User: What surface does this nanobody cover on its target, the group-specific protein from Bacillaceae?

Target: MNTMKKIIKKLFFSDLEKFSQSLGYSTWNELMDNSFHIFIIPPDAEWFATQLPNKNWAVWNDEGQPPFEYKEFVKWAEAIRYLRDIFEKNGSPEENWEPEGFEQNDDCYSQEPDKNKRIED

Starting nanobody: EVQLVESGGGLVKPGGSLRLSCAASGFTFYVLYMAWFRQAPGKEREFVSKIRWRGGIKYADSVKGRFTISRDNAKNSLYLQMNSLRAEDTAVYYCARRVVGFSGAETIWGQGTLVTVSS

Computed backbone of the complex, before any changes:
Amino acid sequence: MNTMKKIIKKLFFSDLEKFSQSLGYSTWNELMDNSFHIFIIPPDAEWFATQLPNKNWAVWNDEGQPPFEYKEFVKWAEAIRYLRDIFEKNGSPEENWEPEGFEQNDDCYSQEPDKNKRIED
Amino acid sequence: EVQLVESGGGLVKPGGSLRLSCAASGFTFYVLYMAWFRQAPGKEREFVSKIRWRGGIKYADSVKGRFTISRDNAKNSLYLQMNSLRAEDTAVYYCARRVVGFSGAETIWGQGTLVTVSS
């Protein structure tokens, strides 16, 4: 039982690392350090935007098993508008739209997020 | 299997304070965020606060400035400091944890702890 859990844990972390490497990062922690949560689609899908090492933006969600599917955009404006379209078509309450990396007066459509702004008051 | 156990609820007068705790036991692969929700009698469960694994914090507008979420990763615990409590804060408070496990991402809920704010 403990041995089976260790094997399953190793395979799961390997798939997270494979996802991270497909996006150009060495580890899951490095990928997540460059990722910004944008919104949730209930019940369980959390949506992220990740700045890649080539400065493009990958959008993805954590539904299902890693490696996760993703879509890549050259510009932040394209990525965030793609995410807004998904959010609106889902019909989620507006309070679920809370892009990280912005202060209250920032416009998320006109500027990239800032890692240092991910911590809210 | 992960289990969440809330504690610290009780009866308090308006203007008072309470500190809720949520202890997690069991094994998860990754935790994406931990959160507090609440449900008043006859109402839908509502978001209170969450903290992401990288430290990002969000509060519902109704509690911002009065409630403080925090965590202790070494103790696998989540906290909610509730100050300046009001009658409308009366609810069952639920701890929640968004995890990525073998079956993919899912939300795990605790059993709840009752907070009553009354004169």

Expert: The site spans helices, strands and adjoining loops, with both nonpolar and charged side chains. All structures here are computer models, and every effect on binding is predicted from them rather than measured. Numbering runs sequentially along each chain, not by an antibody scheme. Each design is compared with the parent, the best design so far. The first parent is the starting nanobody, which has no reliably modelled position on the target.

User: What do Y30→Q in CDR1 and R54→I in CDR2 do?

Expert: Together they are expected to hurt, so the parent stays. An aromatic ring becomes an amide and a positive side chain becomes nonpolar, but neither design docks convincingly, so contacts cannot explain the result.

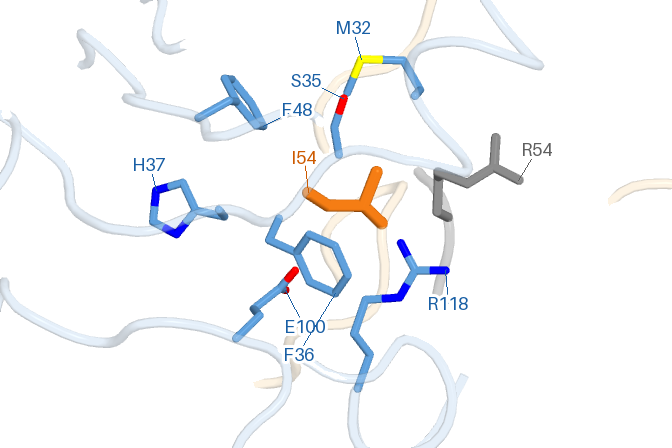
R54→I is shown with the old side chain gray, the new one orange, and target residues including M32, H37 and R118 blue. In every panel, a dashed line is a polar contact in that particular model; only those that persist from model to model count as bonds in the text.

User: What about R52→Y and W53→R in CDR2?

Expert: This design underperforms in silico and is dropped. The positive charge and the aromatic character trade places, and the nanobody's placement remains uncertain.

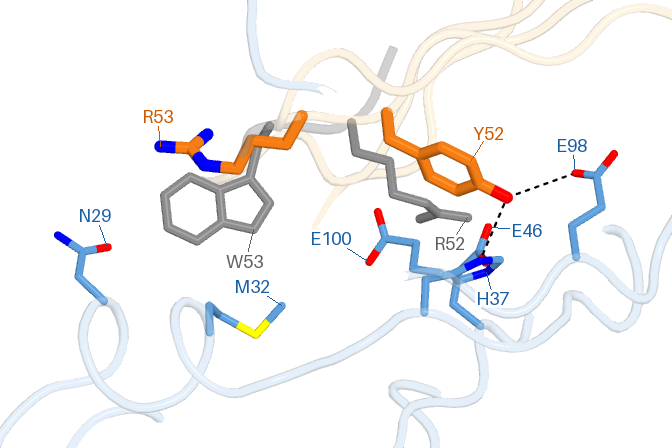
R52→Y and W53→R appear with target N29, M32, H37 and E46.

User: And I57→Q alone?

Expert: It gives a poorer predicted binder, so I57 stays. This CDR2 side chain turns polar, but there is no dependable pose to show why that matters.

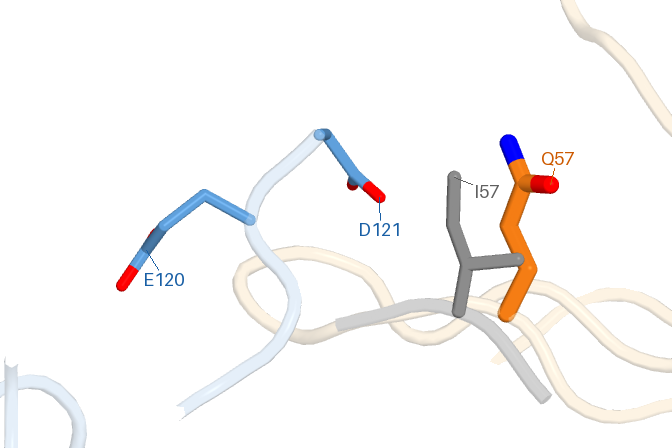
I57→Q is drawn with target E120 and D121.

User: How does I57→K fare with R98→N in CDR3?

Expert: The pair is predicted to destabilize the complex and is not kept. A positive charge effectively moves from CDR3 to CDR2. With the docking still unresolved, the cause is unclear.

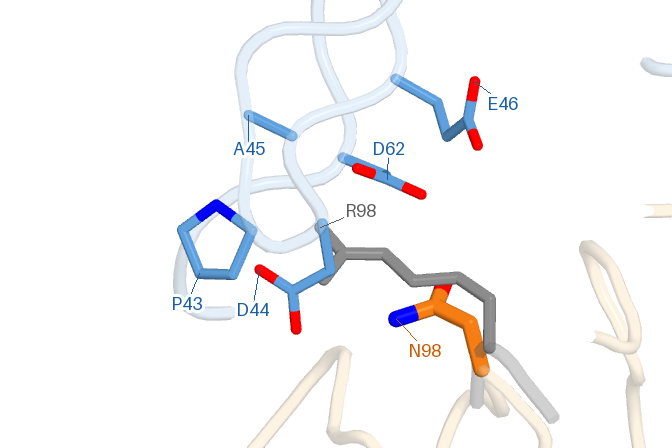
R98→N is shown with target D44, E46 and D62.

User: What happens with R54→A and, in CDR3, T107→D?

Expert: This design outperforms the start in silico and becomes the parent. It adopts a credible pose, with the binder's A54 against target R118. Removing an arginine there may relieve crowding or charge repulsion. The new D107 lies near target D44, an unfavorable pairing of negative charges, though the effects of the two edits cannot be separated.

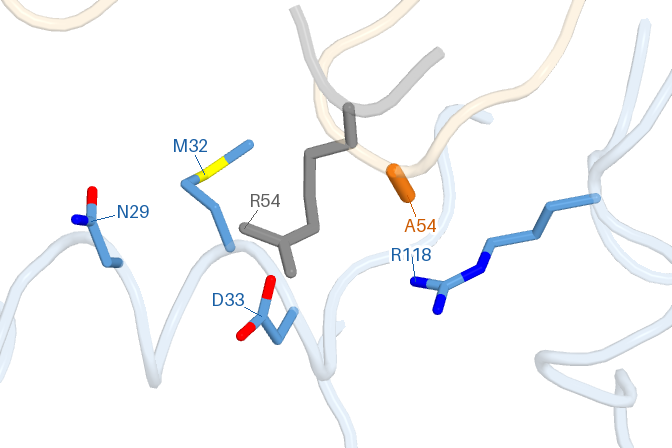
R54→A appears with target M32, D33 and R118.

User: What does F102→P in CDR3 do?

Expert: It is expected to help and is carried forward. The phenylalanine lies against target I8, K9 and F12, while proline touches only F12. Elsewhere, binder F29 gains contact with target F12, and binder R52 loses a salt bridge to target E100. These contacts do not readily explain the gain, but proline may restrict the loop to a suitable shape.

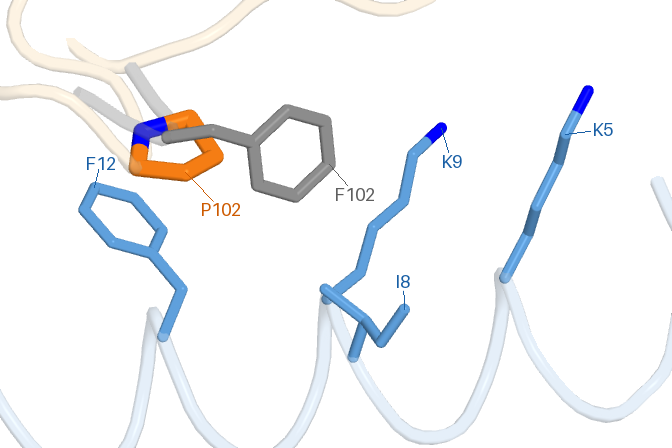
F102→P is drawn with target I8, K9 and F12.

User: Suppose CDR2 takes R52→Y, W53→Y, G56→S and I57→T.

Expert: The result is a much poorer predicted binder, and the parent stands. In the parent, R52 hydrogen-bonds to target H37 and forms a salt bridge with E46, while W53 rests on target N29 and M32 and hydrogen-bonds to D33. Binder G56 bonds backbone to backbone with target R118, and I57 only grazes the target. The variant has no reliable pose, so no single edit can be blamed.

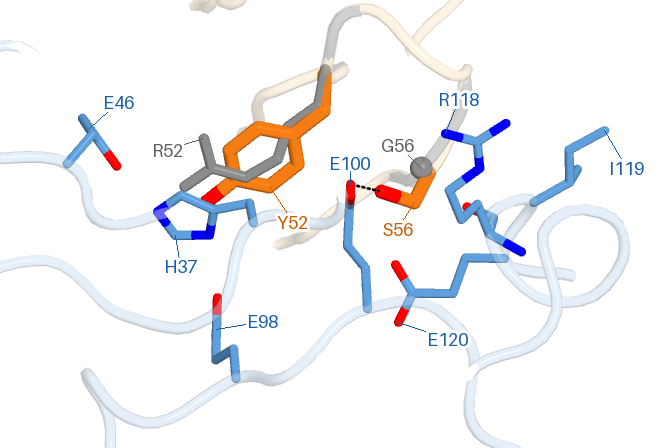
R52→Y and G56→S are shown with target H37, E46 and R118.

User: How about Y30→G with K58→Y in CDR2?

Expert: They are predicted to destabilize the complex strongly and are discarded. The parent's Y30 nestles against target F13, L16 and W28 and hydrogen-bonds to E17, while its K58 pairs with target E98. Losing the ring, the charge or both could explain why the nanobody no longer docks clearly.

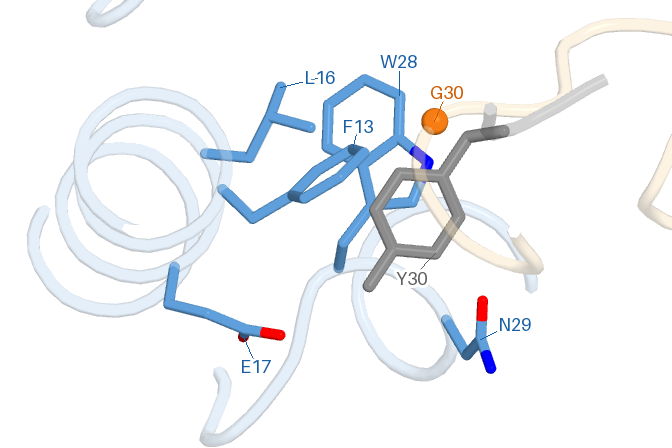
Y30→G appears with target F13, L16, E17 and W28.

User: And Y30→G with R52→Y?

Expert: Predicted binding is essentially unchanged, so the parent stays. G30 only brushes target L16 and W28. Y52 lies against target H37 and replaces arginine's salt bridge to E46 with a hydrogen bond, while binder K50 takes over the charge pairing. Binder V31 and L32 also engage target W28. These gains may offset the losses, which include binder F29's packing with target F12 and binder R98's with E46.

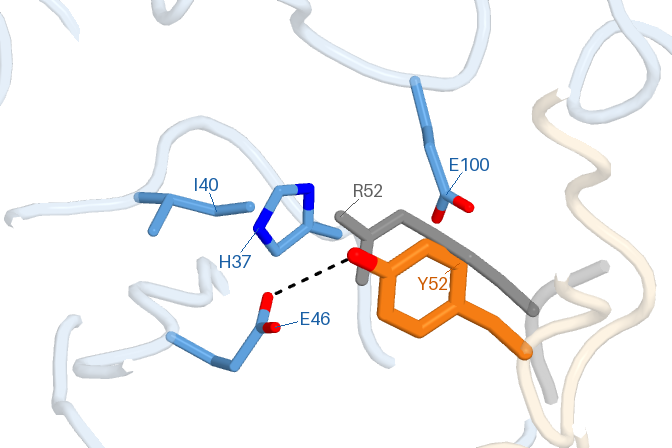
R52→Y is drawn with target H37, I40 and E46.

User: What comes of G56→E and R98→Y?

Expert: This design underperforms badly in silico and is dropped. The parent's R98 sits among target acids, forming a salt bridge with D62, bonding to the D44 backbone and touching E46. Tyrosine cannot supply that charge, and glutamate at binder position 56 may disturb the backbone bond to target R118. Either could account for the loss of a defined pose.

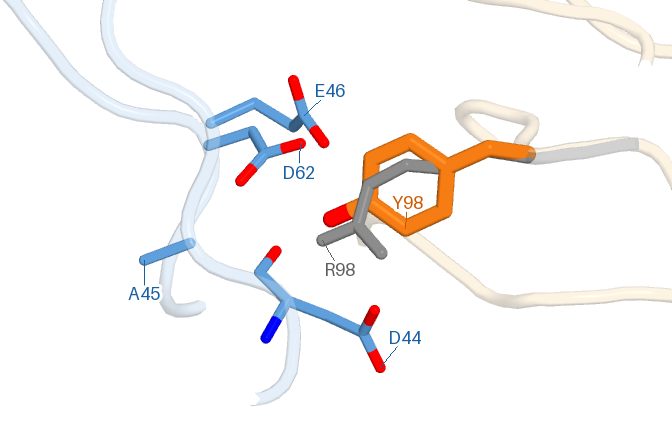
R98→Y, laid onto the parent's pose, is shown with target D44, E46 and D62.

User: What about W53→L with G56→Y?

Expert: These edits are expected to hurt greatly, so neither is kept. Leucine cannot make tryptophan's hydrogen bond to target D33, and tyrosine may not fit where glycine approaches target R118. Both explanations are tentative, since the variant cannot be placed with confidence.

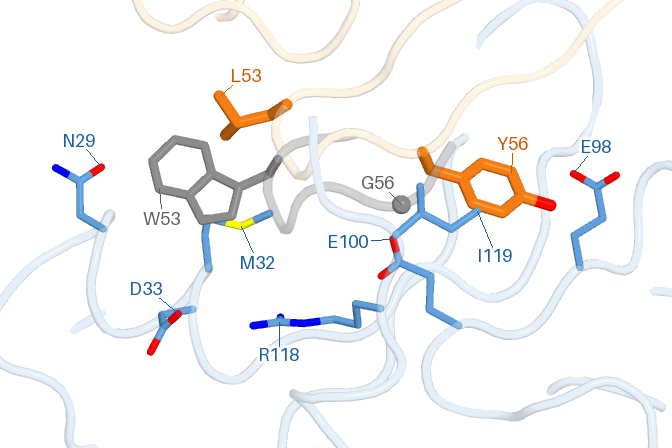
G56→Y and W53→L appear with target M32, D33, E100 and R118.

User: How do V31→L in CDR1 and W53→F fare?

Expert: They make a poorer predicted binder, and the parent remains. Neither valine nor leucine at position 31 touches the target consistently. F53 preserves packing with target N29 and M32 but lacks the ring NH that bonds to D33, a plausible source of the decline.

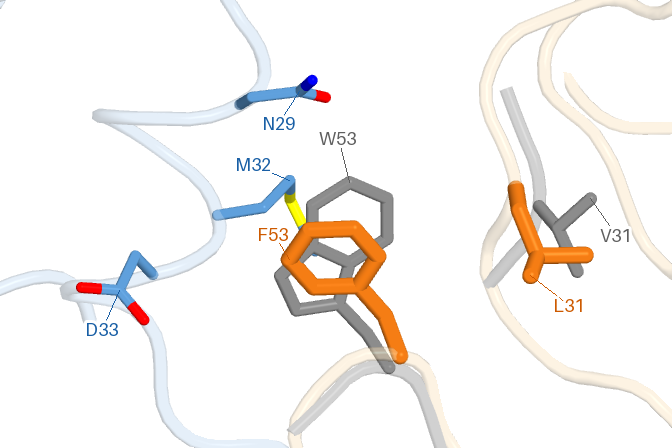
W53→F and V31→L are drawn with target N29, M32 and D33.

User: And F29→L in CDR1 with D107→K?

Expert: The pair is predicted to stabilize the complex, giving a new parent. D107 has no steady partner by this stage, whereas K107 forms a salt bridge with target D44. L29 gives up the contact with target F12, while binder Y33 and W53 gain contacts with target E46 and W28, respectively. The charge reversal is a likely contributor, though it is not tested alone.

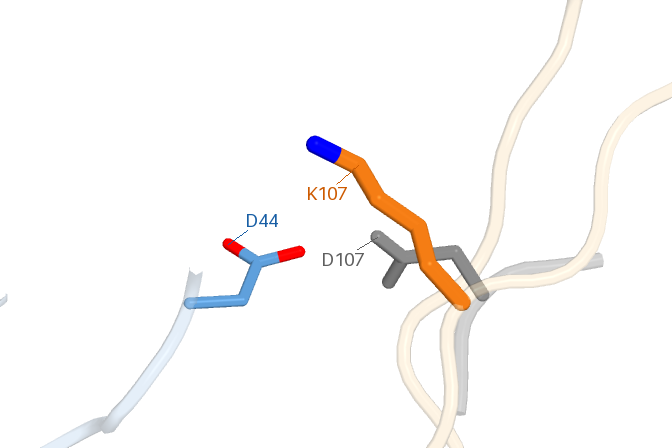
D107→K is shown with target D44.

User: What do R52→Y and K58→Y do together?

Expert: They yield a far poorer predicted binder and are rejected. Y52 hydrogen-bonds to target H37 and E46 and reaches F48. Y58 still touches target E98, bonding to its backbone instead of E95's. However, the salt bridges these positions make to E46 and E98 are gone, suggesting that neutral contacts substitute poorly here.

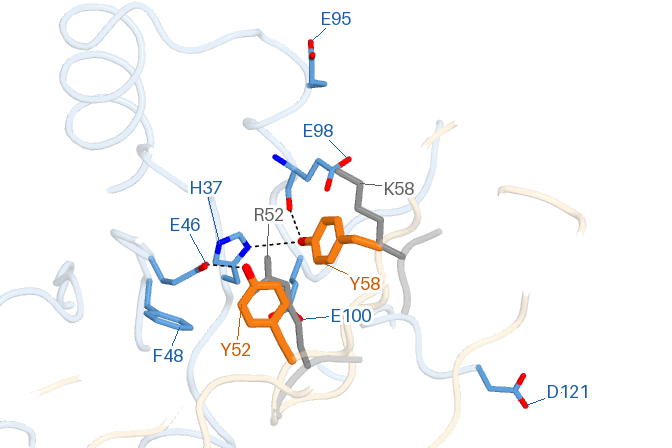
R52→Y and K58→Y appear with target H37, E46, F48 and E98.

User: And R52→Y by itself?

Expert: It is expected to hurt, though less severely, so the parent stays. Tyrosine bonds to target H37 and E46, and binder K50 again pairs with E46. Binder L32 gains packing, but W53 slips off target W28 and R98 off target E46. The comparison attributes the previous design's extra damage to K58→Y, probably through its lost salt bridge.

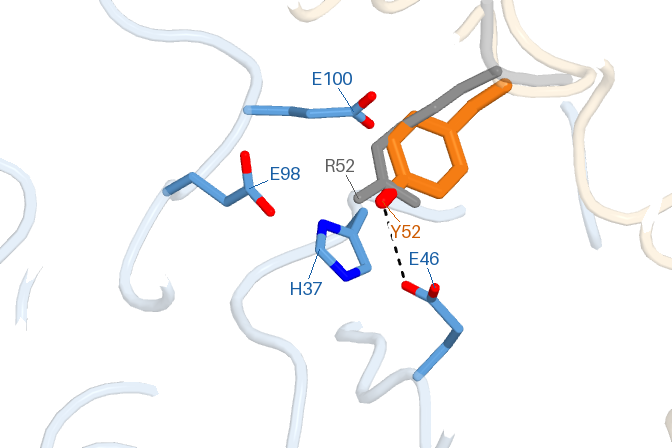
R52→Y is drawn with target H37, E46, E98 and E100.

User: What if Y30→G, V31→L, R52→Y and W53→F are combined?

Expert: The combination outperforms the parent in silico and is kept. G30 surrenders most of tyrosine's packing, but L31's backbone now hydrogen-bonds to target W28. Binder L32 also meets W28, and L29 settles against target F12 and F13. Y52 bonds to and lies against target H37 and E46, without arginine's salt bridge. F53 covers target N29, M32 and D33, losing tryptophan's hydrogen bond and its W28 contact.

Each edit appears earlier in a design that fails to improve, so their effects seem to depend on context. Glycine may let CDR1 resettle, but no edit can take the credit alone.

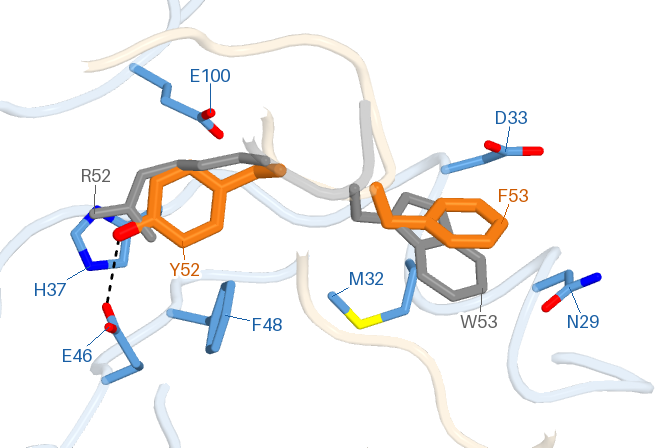
R52→Y and W53→F are shown with target N29, M32, D33, H37 and E46.

User: Which design is best overall?

Expert: That last one, a far better predicted binder than the start, with a confidently modelled interface. It carries F29→L, Y30→G, V31→L, R52→Y, W53→F, R54→A, F102→P and T107→K.

Final nanobody: EVQLVESGGGLVKPGGSLRLSCAASGFTLGLLYMAWFRQAPGKEREFVSKIYFAGGIKYADSVKGRFTISRDNAKNSLYLQMNSLRAEDTAVYYCARRVVGPSGAEKIWGQGTLVTVSS

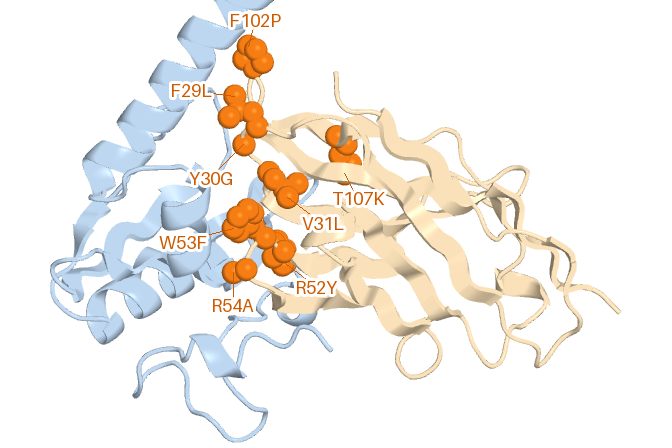
The final complex shows the target in pale blue, the binder in pale orange, and side chains that differ from the start as orange spheres.

User: What does this target want from a binder?

Expert: The predictions favor nonpolar side chains over the target's helical patch around F12, F13, L16 and W28, supplied by binder L29, L32, V100 and P102. They also favor positive charges facing the target's acids: K50 at E46, K58 at E98, R98 at D44 and D62, and K107 at D44.

In CDR2, the favored design has a small A54 against target R118 and keeps G56, whose backbone now bonds to target E100. The aromatic Y52 and F53 cover target H37 and M32, but come out ahead only in combination with G30 and L31.

The predictions argue against removing the charge of binder K58 or R98, enlarging G56, or introducing Y52 alone. The warnings for R98 and G56 are less certain, because those positions change only alongside others.